Nanobody variants against an archaeal cyclodeaminase/cyclohydrolase domain

A surface that mixes hydrophobic side chains with charged ones asks a binder to cover the first kind while leaving the second paired or in water. Such a site, built from helices and loops, lies on the target here, a cyclodeaminase/cyclohydrolase domain-containing protein from Euryarchaeota. Every structure and effect on binding below is a computed estimate, not a measurement.

Target sequence: MNEGYLQILNSISSSKPTPGGGSVAALTLAHGHSLSVMVSRLTVNSDKWIDGHTVANNIISQSEKNISRCLTLANNDSSAFEGVMEAYRLPKDEEGSNIRSIAIRKATIEAAEAPLETMKFSLKFMHTLADLAKECNANALTDLASAAELGISACKMAEFNVRINIDHLSGDDIDSLQTASQNLLTECNQVMSEITQLYTNRLGW

Starting nanobody (VHH): QLQLVESGGGLVQAGGSMRLSCAASRNIPLFVMGWHRQAPGKQRELVAKIVLYETDYADSVKGRFTISRDNTKNTVYLQMNSLKVEDTAVYYCAAEDPVENKDYWGQGTQVTVSS

Numbering is sequential along each chain, not by an antibody scheme. At the start, binder Val32 (CDR1), Val51 and Leu52 (CDR2) and Pro98 (CDR3) gather around target Tyr88, which also hydrogen-bonds to the backbone of binder Leu30. The binder's Glu54, Glu96 and Asp103 form salt bridges with target Arg89, Arg100 and Lys92, respectively. Each trial is compared with the working design, the best so far.

Trial 1 combines L52G, P98N and N101W and is inferior by the score. Beforehand, binder Leu52 rests on target Met85 and Tyr88, Pro98 meets target Tyr88 and Ile104, and Asn101 in CDR3 grazes the target loop around Asp93. The variant cannot be placed reliably. Lost nonpolar packing is a plausible cost, but the three effects cannot be separated.

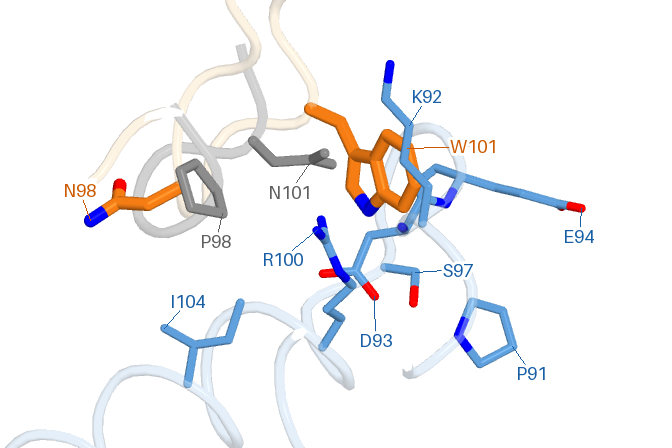
P98N and N101W laid onto the earlier pose near target Asp93, Arg100 and Ile104, with old side chains gray, new ones orange and target residues blue. Throughout, dashed lines are the polar contacts of just the one model drawn; only those that persist from model to model count as bonds in the text.

Trial 2, with L30I, Y53P and P98I, is also inferior by the score. It alters two of the binder's contacts with target Tyr88 and removes the CDR2 ring that lies against target Pro17 and Phe81. Proline could also distort that loop, though there is no dependable structure to show it.

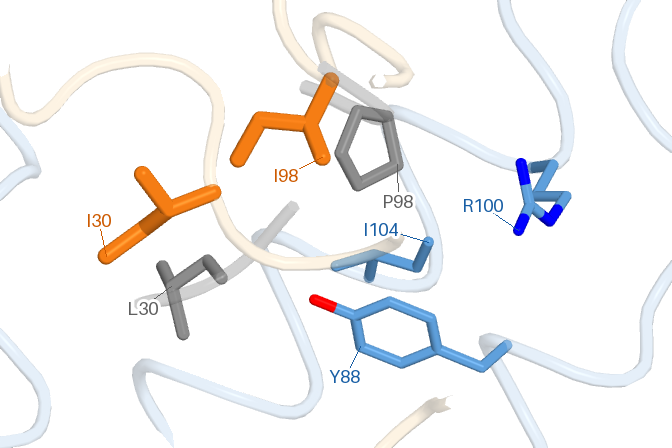
P98I and L30I laid onto the earlier pose beside target Tyr88, Arg100 and Ile104.

In trial 3, E54Q alone gives an inferior score. Binder Glu54 lies against target Met85 and pairs with target Arg89. Glutamine has nearly the same shape but no charge, so the salt bridge probably matters, although the variant's placement is uncertain.

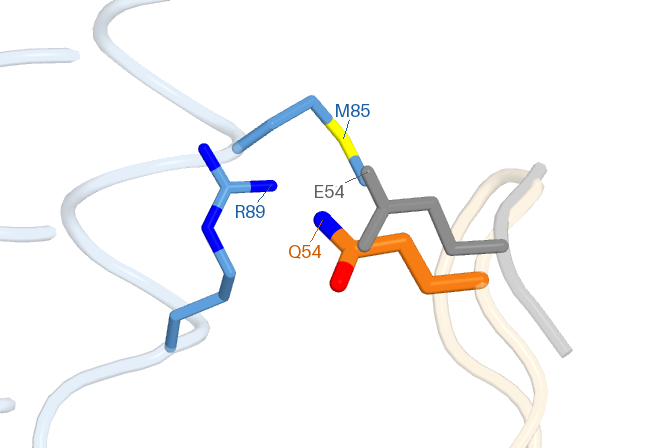
E54Q with target Met85 and Arg89.

Trial 4 makes L30M, E96Q and P98V, and by the score the result is inferior. No trustworthy pose emerges. Neutralizing binder Glu96 in CDR3 would forfeit its salt bridge with target Arg100, but the other two mutations, both beside target Tyr88, may contribute.

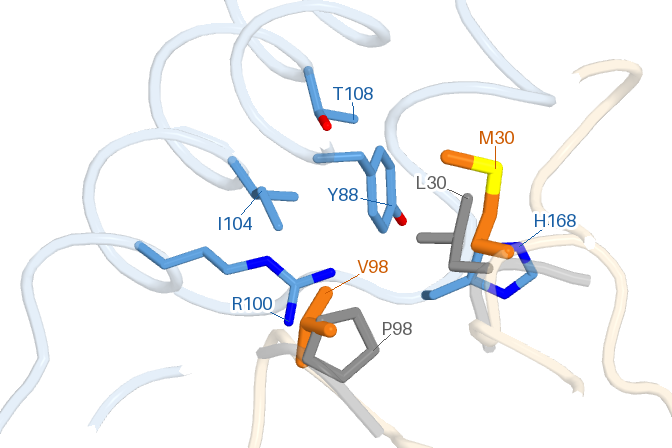
P98V and L30M among target Tyr88, Arg100, Ile104 and His168.

Trial 5, V51I, is about level by the score. Binder Val51 touches target Tyr88, and the longer isoleucine reaches target Met85 as well. The extra contact brings no predicted benefit, so valine stays.

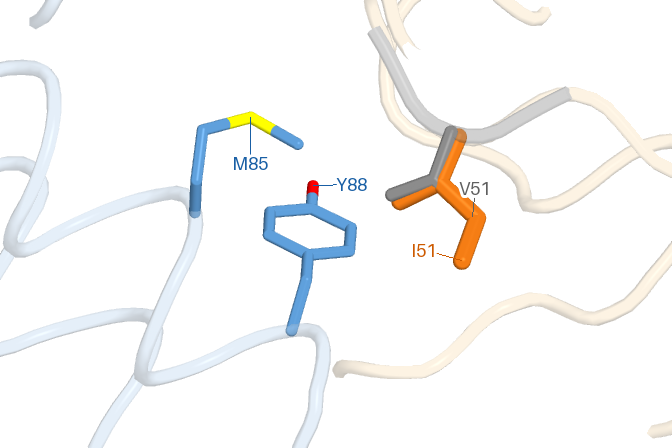
V51I beside target Met85 and Tyr88.

Trial 6 joins N27S, E54L and E96Q and proves inferior by the score. Binder Asn27 in CDR1 only brushes target His168, whereas the two glutamates pair with target Arg89 and Arg100. Losing both charges seems the likelier cause, though the new contacts cannot be read with confidence.

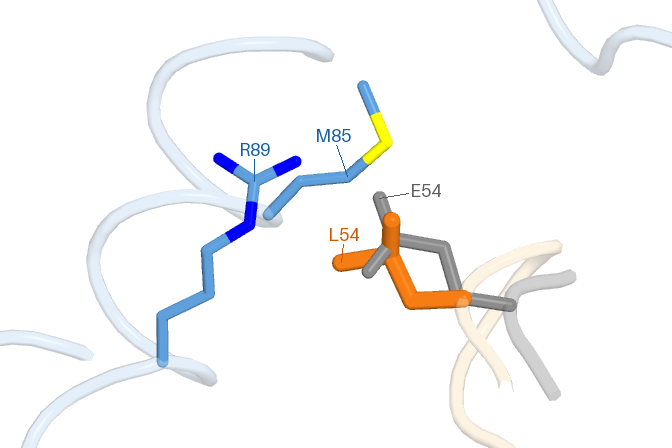
E54L with target Met85 and Arg89.

Trial 7 introduces V99L, which is superior by the score. Binder Val99 in CDR3 hardly reaches target Ser101, while leucine settles against Ile104 and Arg105 on the target helix. The added length apparently brings it to nonpolar surface, which an arginine's stem can also supply. Binder Val51 picks up target Met85 too, and V99L enters the working design.

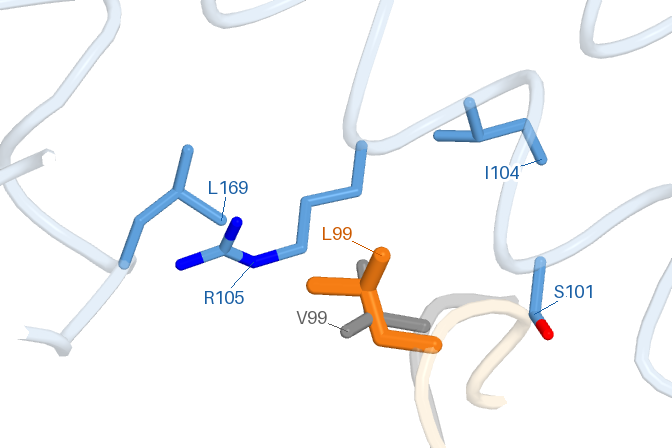
V99L near target Ser101, Ile104, Arg105 and Leu169.

Trial 8 pairs L30D with the reversion L99V, and the score is inferior. Binder Asp30 keeps the backbone hydrogen bond to target Tyr88 and the contact with target His168 that Leu30 now makes. Val99, however, withdraws from target Ile104 and Arg105. That loss could explain the outcome, leaving the effect of aspartate unknown.

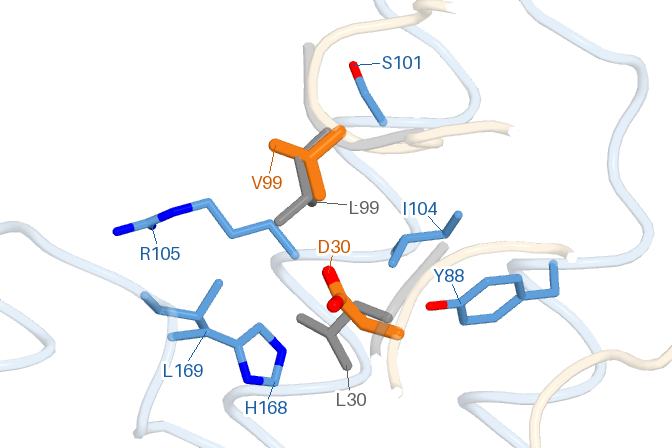
L30D and L99V with target Tyr88, Ser101, Ile104, Arg105 and His168.

In trial 9, V32E and L99W together are far inferior by the score, and the complex is not reliably modelled. Glutamate puts a charge where binder Val32 lies against target Tyr88, and tryptophan may be too bulky for leucine's place by target Ile104 and Arg105. Either or both could be responsible.

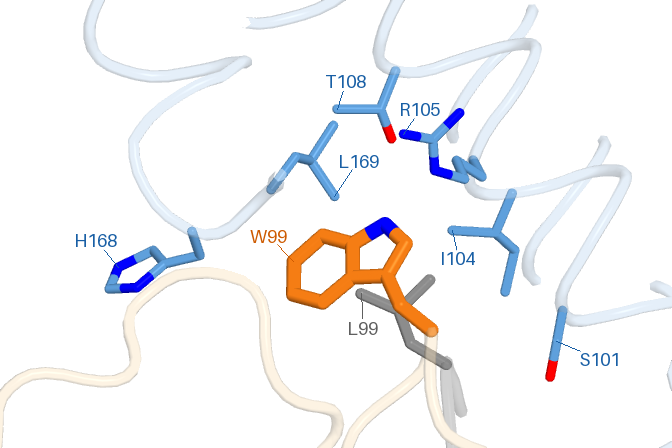
L99W among target Ile104, Arg105, Thr108 and Leu169.

Trial 10 brings L30M and P98A, a combination superior by the score. Binder Met30 retains leucine's backbone bond to target Tyr88 and its contact with target His168. Ala98 only skims target Tyr88 and Ile104, where proline sits snugly, and binder Val51 loses target Met85. These contacts do not explain the gain, and neither mutation is tested alone. Both are carried forward.

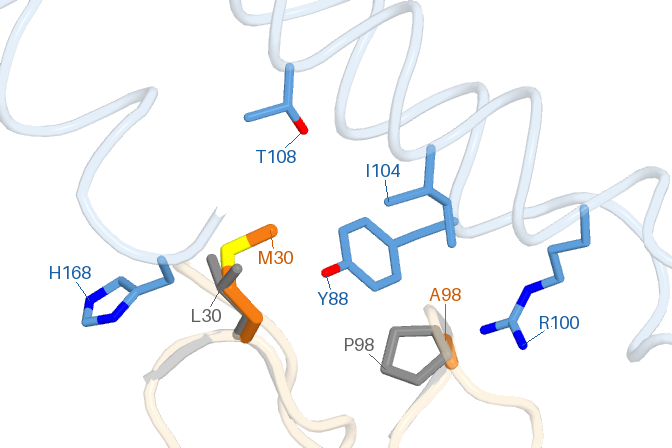
P98A and L30M near target Tyr88, Ile104 and His168.

Trial 11, P29H, leaves the score essentially unchanged. Binder Pro29 in CDR1 leans on target His168, which the new histidine scarcely touches. That particular contact seems to contribute little, and the working design keeps proline.

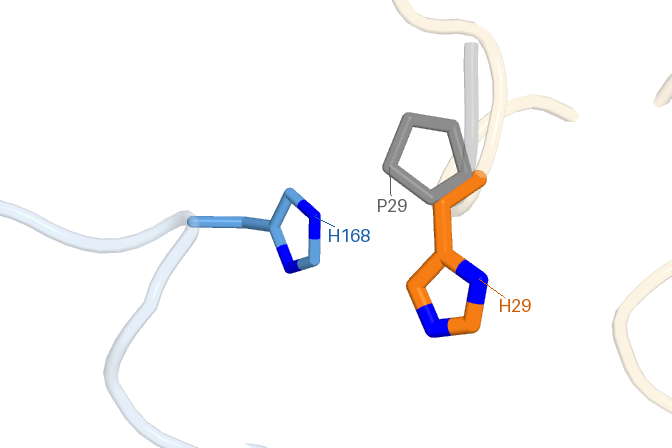
P29H beside target His168.

With L52I and E96Y, trial 12 is far inferior by the score and yields no credible placement. Tyrosine cannot replace the salt bridge from binder Glu96 to target Arg100, and isoleucine, branched closer to the backbone, may fit target Met85 and Tyr88 less well than leucine. The Glu96 replacements all fare poorly, but always in company with other mutations.

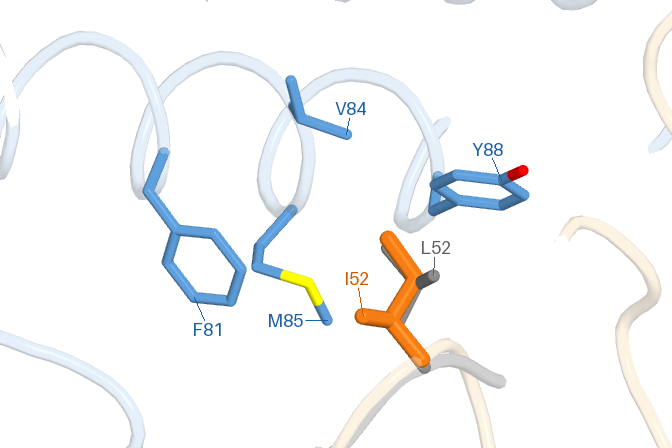
L52I with target Phe81, Val84, Met85 and Tyr88.

Trial 13 tests L99Q, and the score marks it inferior. In the working design, binder Leu99 contacts target Ile104, Arg105 and Leu169. Glutamine keeps only Ile104 of these and hydrogen-bonds to target His168, which loses its contact with binder Pro29. The new bond apparently does not repay the lost hydrophobic packing.

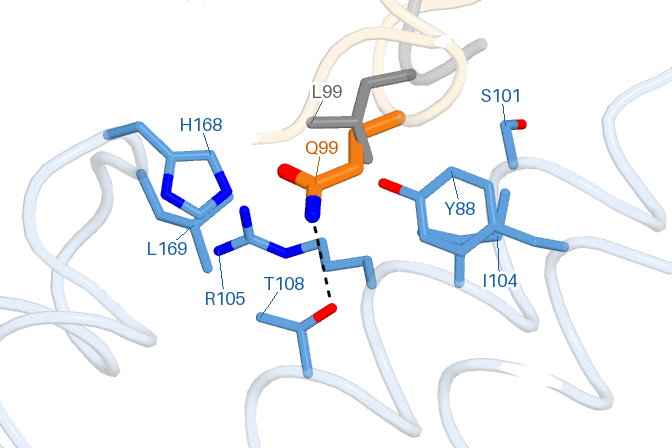
L99Q among target Ile104, Arg105, His168 and Leu169.

Trial 14 combines L52F and K102V and roughly ties with the working design by the score. Binder Phe52 adds target Val84 to leucine's contacts with Met85 and Tyr88, while position 102 in CDR3 has no lasting contact before or after. The ring appears to fit, but neither mutation is kept.

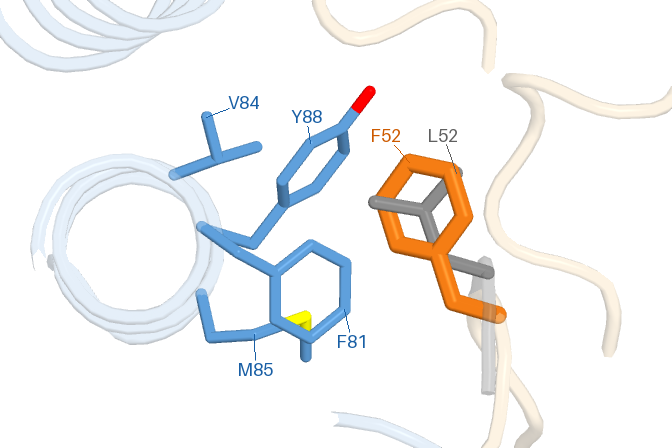
L52F with target Phe81, Val84, Met85 and Tyr88.

In trial 15, L99S is inferior by the score. Serine gives up leucine's close packing against target Ile104, Arg105 and Leu169 for a few glancing contacts, and binder Pro29 again parts from target His168. Together with valine and glutamine, this suggests that position 99 needs both reach and nonpolar character.

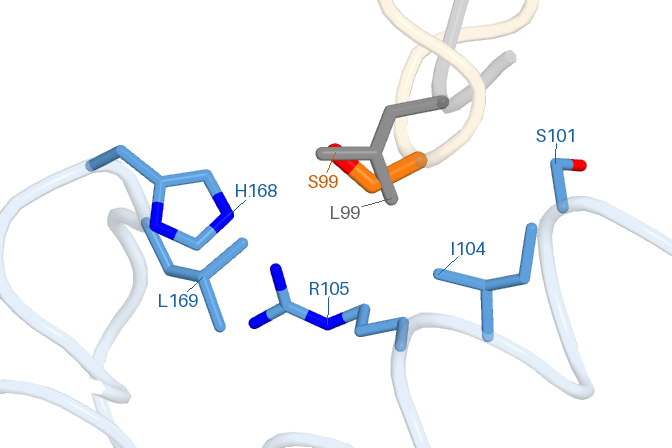
L99S near target Ser101, Ile104, Arg105 and Leu169.

Trial 16 makes P29R, V32I and L52F, and the variant is far superior by the score. Where binder Pro29 rests on target His168, Arg29 forms a salt bridge with target Asp167, lies along target Ile164 and hydrogen-bonds to its backbone. Ile32 keeps valine's contact with target Tyr88, and Phe52 again adds target Val84. Elsewhere, binder Ala98 closes onto target Tyr88 and binder Asn101 gains a hydrogen bond to target Asp93. Arginine's new polar contacts are an attractive explanation, since L52F brings no gain in trial 14, but no variant isolates them. All three mutations are kept.

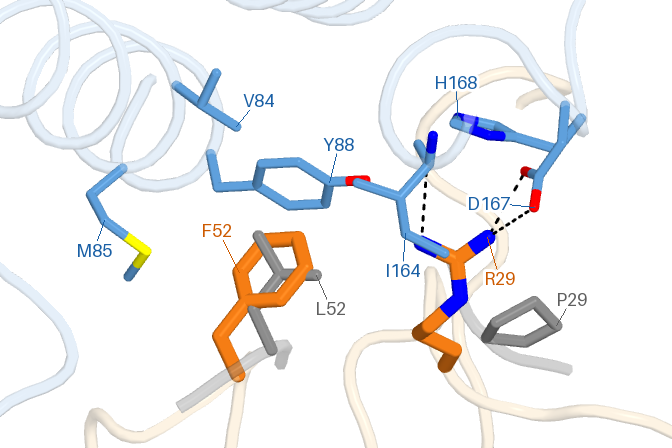
L52F and P29R with target Val84, Met85, Tyr88, Ile164 and Asp167.

The best design overall is that of trial 16, far superior to the start by the score and with a confidently predicted interface. It carries P29R, L30M, V32I, L52F, P98A and V99L.

Final sequence: QLQLVESGGGLVQAGGSMRLSCAASRNIRMFIMGWHRQAPGKQRELVAKIVFYETDYADSVKGRFTISRDNTKNTVYLQMNSLKVEDTAVYYCAAEDALENKDYWGQGTQVTVSS

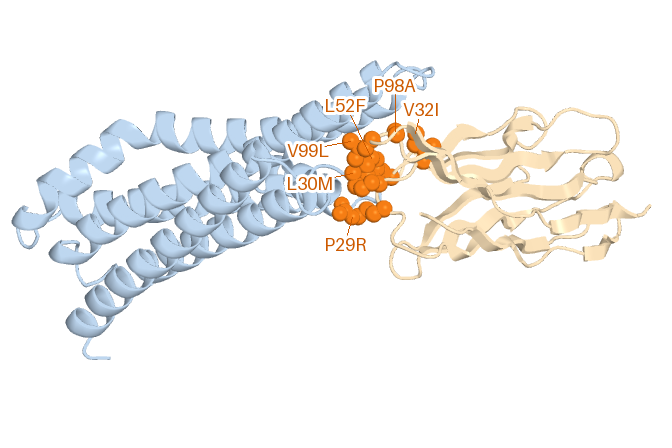
The whole final complex, with the target pale blue, the binder pale orange and side chains that differ from the start as orange spheres.

The predictions favor a binder that surrounds target Tyr88 with nonpolar side chains, here Ile32, Val51, Phe52 and a small Ala98, and hydrogen-bonds to it through the backbone of Met30. At binder position 99 they favor leucine, a hydrophobic side chain long enough to meet target Ile104 and Arg105. Around this packing they favor complementary charges: binder Glu54 with target Arg89, Glu96 with target Arg100, Asp103 with target Lys92, and Arg29 with target Asp167. Of these pairs, only the first is probed by a single mutation.

The clearest things to avoid are a neutral replacement for binder Glu54 and a short or polar residue at position 99. Combined mutations also argue, less directly, against replacing Glu96, stripping the side chain from position 52, or placing a charge at 32, proline at 53 or tryptophan at 99. An added contact alone, as with isoleucine at 51, does not ensure stronger predicted binding.